This site posed the problem of covering exposed hydrophobic side chains while also satisfying the charged and polar groups among them. It lies on a DUF2203 domain-containing protein from a Candidatus Woesearchaeota archaeon, on a mostly helical surface where isoleucine, leucine and tyrosine sit beside lysine, arginine and aspartate. Every structure and binding outcome here came from computation, and none was measured.

Target sequence: MNRLQKTHDQIYFTLEQAQALLPKIKRLAKRLMKIKKSIEIYDLIDVEFDDDNYTEHIRNLRINKQFHKLHYEFFTLLEAIEGTGAIVKDLDLGLIDFFSFHGTKEILLCWKIGEPKLSHWHEVHEGYEQRRPIFFLEDELKEE

Starting sequence of the 77-residue minibinder: MSEEIKKELLEALKEEVEKGEVSKSDLRIKLANKSESVIRTRDLTLEEMDEVVEVIWEVKREIDENFEEVVKKVKEL

Here is the predicted structure of the unmutated complex.
Amino acid sequence: MNRLQKTHDQIYFTLEQAQALLPKIKRLAKRLMKIKKSIEIYDLIDVEFDDDNYTEHIRNLRINKQFHKLHYEFFTLLEAIEGTGAIVKDLDLGLIDFFSFHGTKEILLCWKIGEPKLSHWHEVHEGYEQRRPIFFLEDELKEE
Amino acid sequence: MSEEIKKELLEALKEEVEKGEVSKSDLRIKLANKSESVIRTRDLTLEEMDEVVEVIWEVKREIDENFEEVVKKVKEL
């Protein structure tokens, strides 16, 4: 079974609900980015393998074990974030989206890692470049 | 923070050198394992993580280009 397969039931958020979730998303995203950097460190370290050398064989086994552990942790954290209903849109840009509504229309609330709060949105087919400040959504979200 | 991180990385390399004869690959693997631990255990911003990666690159270049100097330096720590 594919553990990364998304369900068909999307979780929708008001702005207030997404803001309330954001501290947890910040923690998980920070851990995810740490794991991503760690995987990149192992890719950065050039390791020569020589099948005739026992020391290098043992070294290869240790590296493979660590690489597997890091990938397992990466996908575990990715699943934890998406299990909240948040969407990891782009890890290189650091983008996390939340399904929401503007009137009857589906939108995505858009958060970039480093921003202090959730302050932008875009349409479902749009991305970071098209995102807009959240002012228009405040009327829909402020049912006190 | 760069100087503190570099010192920690070099201390880890010293541990590996103290086990006996070492190769570049031994030091690269030790560097990778220690670097992963530094990233994992510290409360770093994304910008600080990038700074740590730059220090890791610096140490890796020293291992690759100046291996005997690195071994000598870390023995004296």

The binder met the target with its second and third helices and the loop between them. Each design was made from, and compared with, the best one so far, called the parent. All mutations were in the binder.

The first design carried R40M in helix 2, where arginine only grazed target Lys34. The mutation appeared to boost predicted binding. Met40 packed against target Lys34 and Ile35 and made a backbone hydrogen bond with Lys34. A flexible, uncharged chain probably suited this spot, since it could cover nonpolar carbon without bringing positive charge near a lysine. This design became the parent.

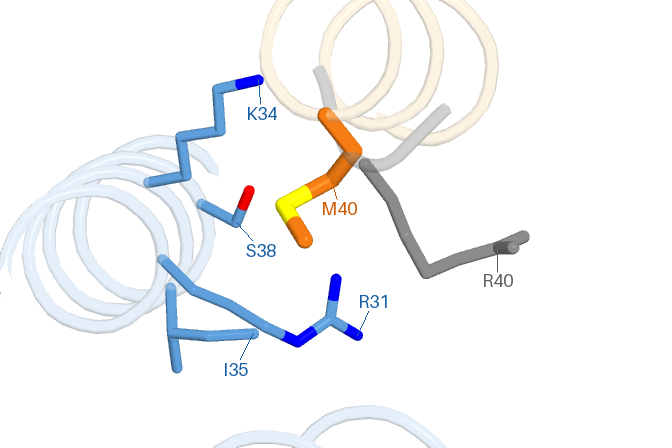
R40M beside target Arg31, Lys34, Ile35 and Ser38, with the old side chain gray, the new one orange and the target's residues blue. In every panel, a dashed line is a polar contact in that particular model; the discussion ignores those that don't recur across predictions.

Next came N33L in helix 2 and I56P in helix 3. Asn33 had hydrogen-bonded to target Tyr42, and Ile56 had packed on target Ile41 and Leu44. In this binder, the pair sharply reduced predicted binding, and no reliable complex emerged. Leucine cannot make the side-chain hydrogen bond, and proline tends to break helices, so either could have been responsible.

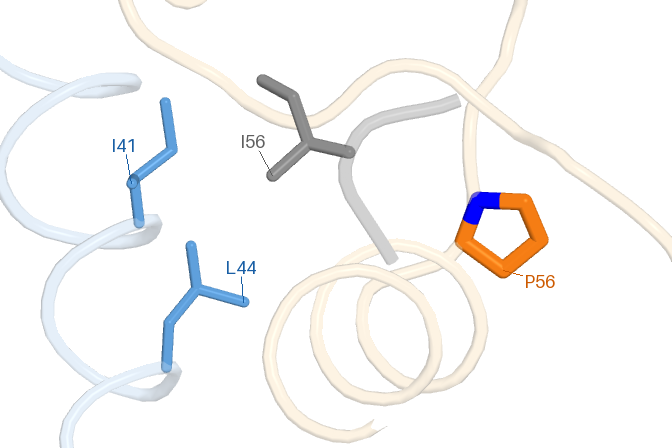
I56P overlaid on the parent's pose, near target Ile41 and Leu44.

N33W and I39S, both in helix 2, replaced the same partner of target Tyr42 and an isoleucine that lay against target Lys34 and Ile41. The combination was likely a major setback for modelled binding. The binder's placement became uncertain. Tryptophan may have been too bulky, or serine too small and polar to cover the nonpolar surface.

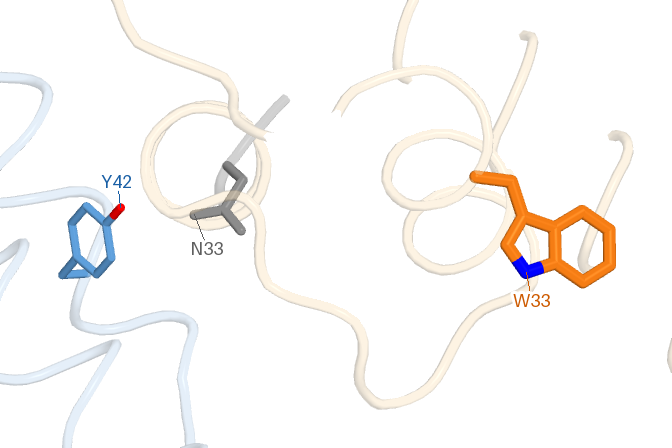
N33W overlaid on the parent's pose, beside target Tyr42.

Another helix 2 design combined E36H with I39V. Glu36 had hydrogen-bonded to target Tyr42 and Gln66, while Ile39 touched target Lys34 and Ile41. Predicted affinity afterwards stood far above the parent's. His36 hydrogen-bonded to target Ser38 and Gln66 and packed on Tyr42, and Val39 kept only the Lys34 contact. Histidine plausibly fitted because it offers both a flat ring and polar nitrogens, without the cost of burying a carboxylate, although neither mutation was tested alone. Both were carried forward.

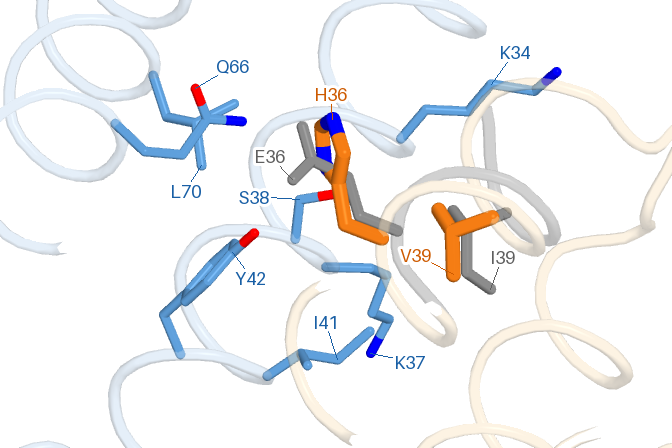
E36H and I39V among target Lys34, Ser38, Ile41, Tyr42 and Gln66.

A32L and M40Y enlarged two helix 2 residues. Ala32 had sat against target Tyr42 and Ile45, and Met40 against target Arg31, Lys34 and Ile35. With these mutations, computed binding got worse. Leu32 additionally reached target Ile41 and Ile63, and Tyr40 hydrogen-bonded to target Glu73. However, Tyr40 no longer packed on Arg31 or Lys34, and the binder's Asn33 lost its bond to target Tyr42. The added bulk may have displaced better interactions than it created.

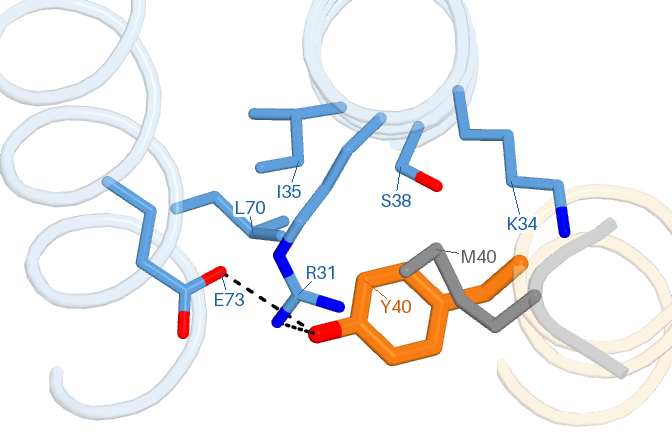
M40Y near target Arg31, Lys34, Ile35 and Glu73.

The binder was then altered by D26S, early in helix 2, where aspartate formed a salt bridge with target Arg59. Its predicted grip was thereby greatly loosened, and no dependable binding mode remained. Serine is shorter and uncharged, which suggested that the ion pair anchored this end of the helix.

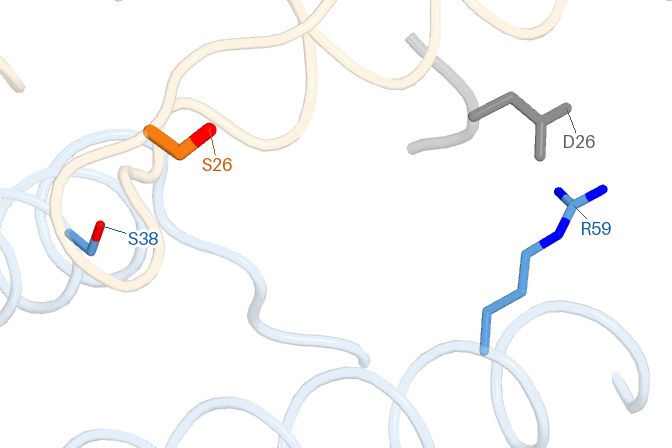
D26S overlaid on the parent's pose, with target Ser38 and Arg59.

E11K was paired with D26S, changing a helix 1 glutamate that had no lasting target contact along with the partner of target Arg59. Together they appeared to compromise predicted binding severely. Again the complex could not be modelled with confidence. D26S alone had done as much, so little could be learned about Lys11.

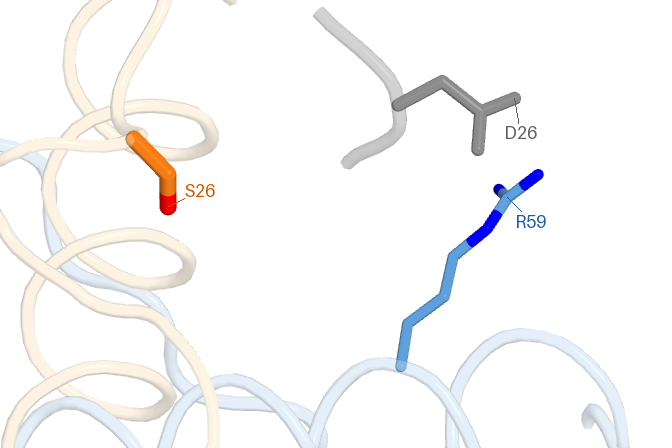
D26S overlaid on the parent's pose, beside target Arg59.

K30A shortened a helix 2 lysine that made no consistent contact with the target. In this binder, it did not appreciably alter predicted binding. Ala30 also stayed clear of the target, so the position probably contributed little to the interface. The parent kept its lysine.

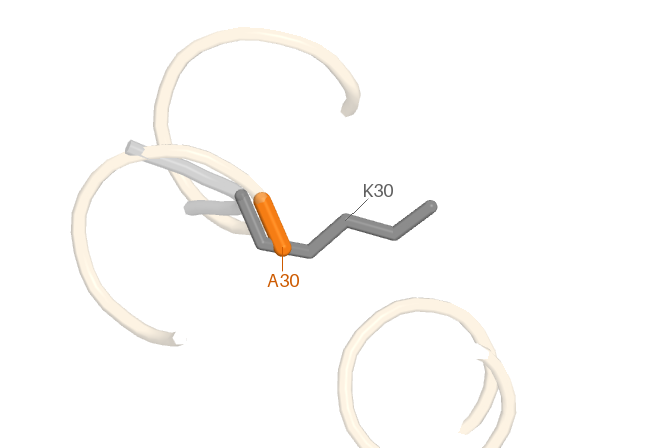
K30A, with no target residue close enough to be drawn.

D50N, in helix 3, changed an aspartate that formed a salt bridge with target Lys37. For computed binding it was likely a wash. Asn50 hydrogen-bonded to the same lysine, so a neutral polar group apparently served as well as a charge here. The mutation was not adopted from this design.

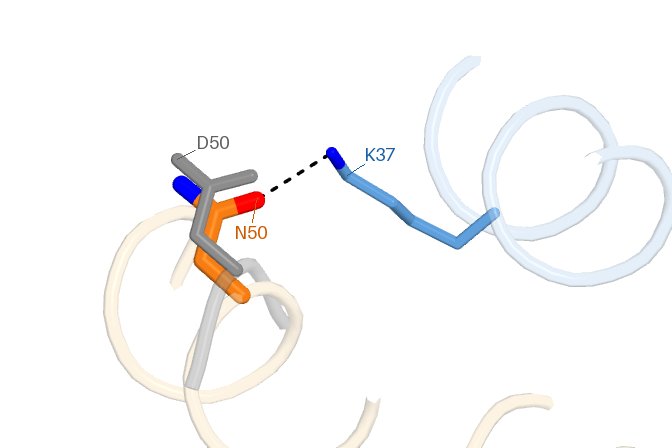
D50N beside target Lys37.

M40I replaced the helix 2 methionine that packed on target Arg31, Lys34 and Ile35 and made a backbone hydrogen bond with Lys34. Modelled affinity fell far below the parent's, with no trustworthy arrangement of the two chains. Hydrophobicity alone was evidently not enough. Isoleucine branches next to the backbone, unlike arginine, methionine and tyrosine, and may have crowded this close approach to the target.

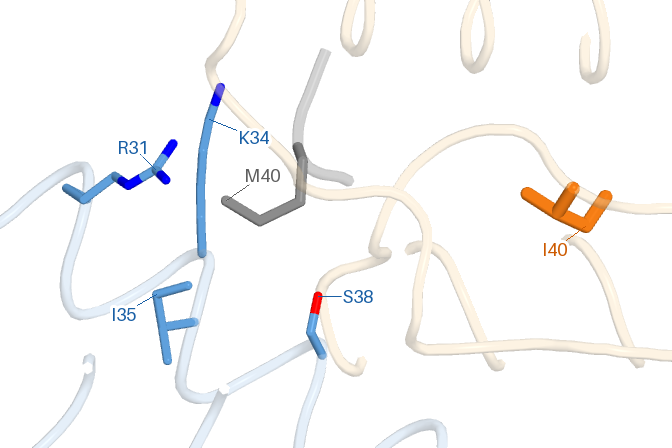
M40I overlaid on the parent's pose, near target Arg31, Lys34, Ile35 and Ser38.

D26Y put an aromatic ring in place of the aspartate paired with target Arg59. Here, predicted binding got much worse, and the binder found no well-defined position. Tyrosine can stack with arginine, but its result resembled that of serine, pointing to the missing negative charge as the shared cause.

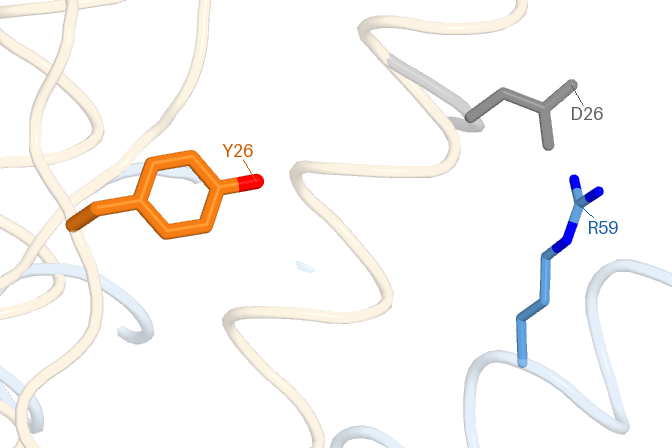
D26Y overlaid on the parent's pose, beside target Arg59.

The binder was next altered by D26S and D50N, at the aspartates bridging to target Arg59 and Lys37, respectively. Its modelled hold was thereby much weakened, leaving no credible complex. Given the single mutants, D26S was the probable cause, and the two salt bridges seemed far from equal in value.

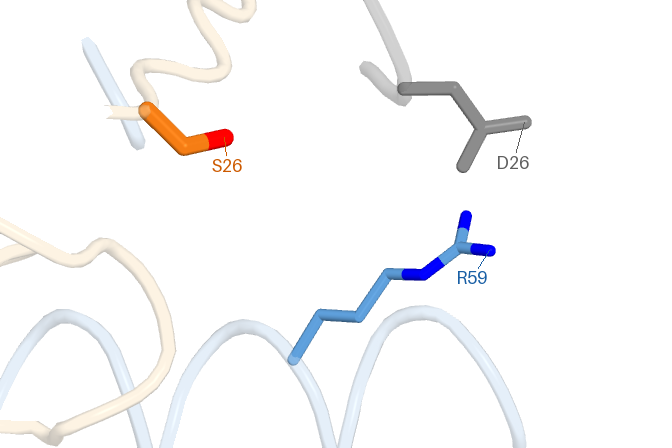
D26S from the double mutant, overlaid on the parent's pose near target Arg59.

D26S was also combined with R42K. Asp26 had paired with target Arg59, and the binder's Arg42, in the loop, had made a backbone hydrogen bond with target Lys34. The mutations appeared to compromise computed binding heavily, and the docking was unreliable. Lysine could in principle have kept a backbone bond, but any effect it had was masked by D26S.

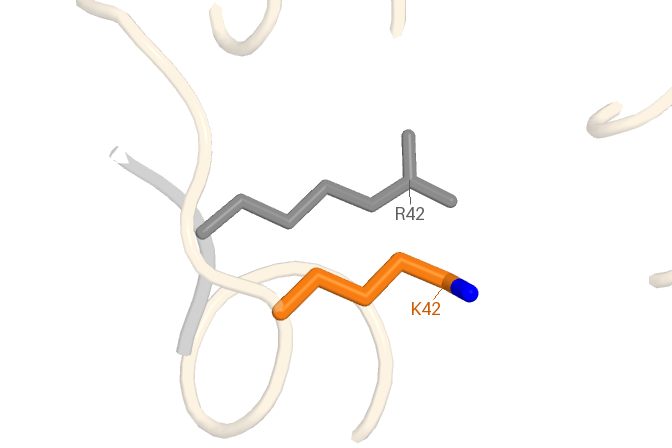
R42K, with no target residue near enough to be shown.

A32Y and M40F placed rings in helix 2, where alanine had touched target Tyr42 and Ile45 and methionine had covered target Arg31, Lys34 and Ile35. In this binder, they greatly reduced predicted binding. Tyr32 spread over target Ile41, Tyr42, Leu44 and Ile45, and Phe40 packed on target Lys34, Ile35 and Ser38. Meanwhile, the binder's Asn33 and His36 lost their hydrogen bond and packing, respectively, with target Tyr42. As with A32L and M40Y, larger side chains may have pushed the helix out of its fit around that tyrosine, though the two positions could not be judged separately.

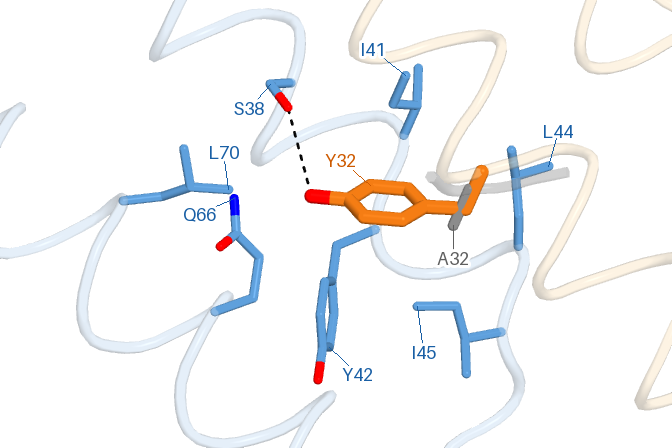
A32Y among target Ile41, Tyr42, Leu44 and Ile45.

D50N and I56A changed helix 3, where Asp50 had bridged to target Lys37 and Ile56 had rested on target Ile41. The pair was likely an improvement in predicted binding. Asn50 hydrogen-bonded to Lys37, while Ala56 only brushed target Leu44. Elsewhere, the binder's Arg28 gained a salt bridge with target Asp46, and its Ile29 and Leu31 gained packing on target Ile45 and Leu44, respectively. Since D50N alone had been neutral, I56A probably drove the gain, perhaps by making room for helix 2 to settle against the target. This design became the parent.

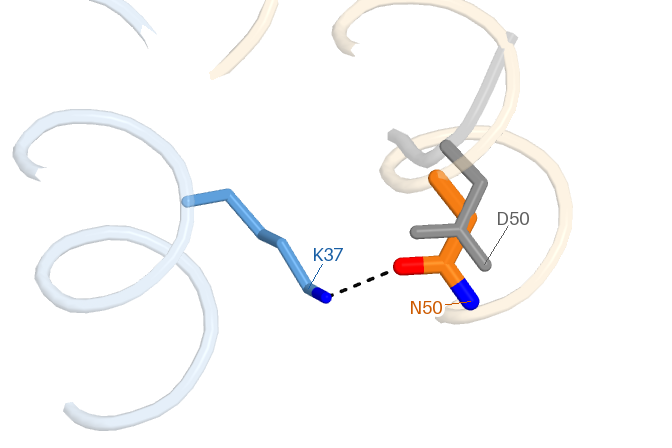
D50N from the double mutant, beside target Lys37.

L31M in helix 2 and A56K in helix 3 replaced a leucine that packed on target Leu44 and an alanine that just reached it. Predicted affinity then stood far below the parent's, and no convincing complex formed. Lysine may have brought unwelcome length and charge to a hydrophobic patch, or methionine may have fitted less well than leucine.

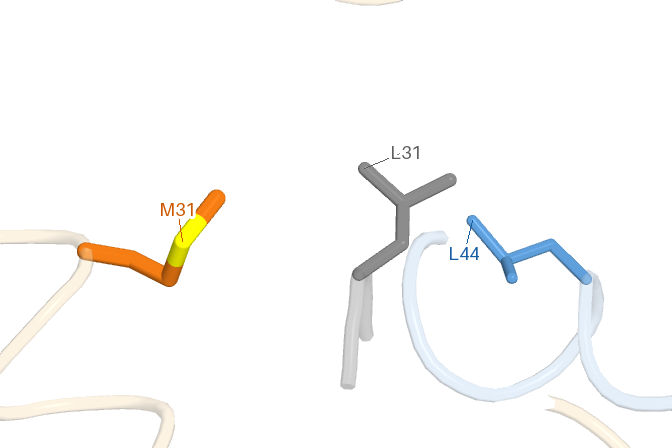
L31M overlaid on the parent's pose, beside target Leu44.

S25A and L31I, both in helix 2, changed a serine that hydrogen-bonded to target Arg59 and the leucine lying against target Leu44. With this pair, computed binding got much worse, and the binding mode was left unresolved. Losing the hydroxyl could have weakened the anchor at Arg59, and isoleucine's different branching could have spoiled the packing, but the two effects were not separated.

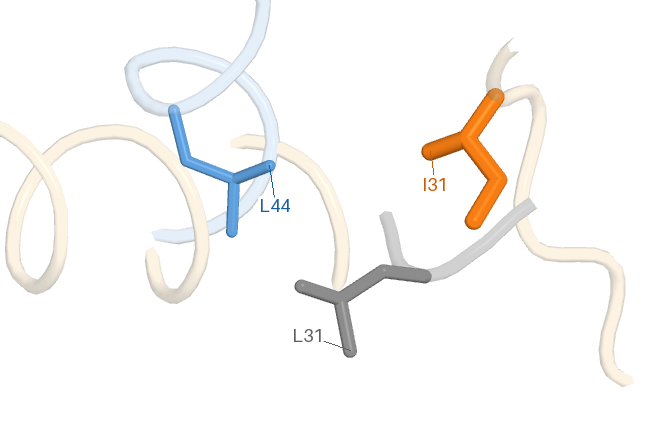
L31I overlaid on the parent's pose, beside target Leu44.

The best design overall carried E36H, I39V, R40M, D50N and I56A. It was predicted to bind far better than the starting design, with a confidently modelled interface.

Final sequence: MSEEIKKELLEALKEEVEKGEVSKSDLRIKLANKSHSVVMTRDLTLEEMNEVVEVAWEVKREIDENFEEVVKKVKEL

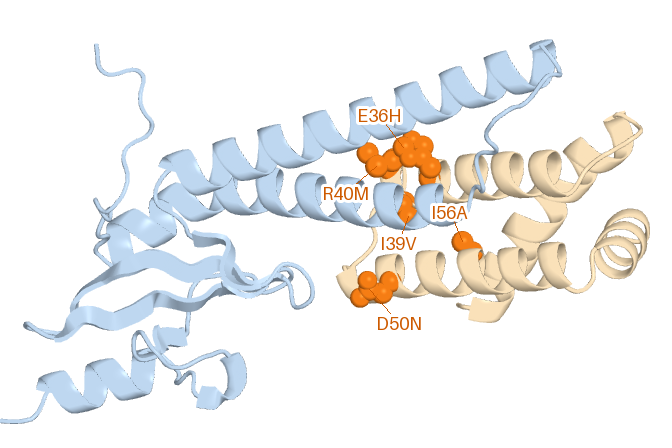
The whole final complex, with the target pale blue, the binder pale orange and the side chains that differ from the start as orange spheres.

Taken together, the predictions favored a helix 2 anchored to target Arg59 by a negative charge at binder position 26, with Ser25 hydrogen-bonding alongside. Around target Tyr42, they favored a small Ala32, a hydrogen-bonding Asn33 and the polar ring of His36, the last supported only in combination with Val39. Against target Lys34 and Ile35, position 40 did best with flexible, unbranched methionine. The binder's Ile29 and Leu31 supplied hydrophobic cover for target Ile45 and Leu44, and its Arg28 paired with target Asp46. In helix 3, position 56 seemed to do best when small, while position 50 accepted either aspartate or asparagine opposite target Lys37.

The predictions argued most clearly against losing Asp26 or placing isoleucine at position 40. They also disfavored enlarging positions 32 and 40 together, even though this added contacts. Proline or lysine at 56 and replacements at 25, 31 or 33 appeared only in poorly performing double mutants, so they remained suspect without being individually ruled out.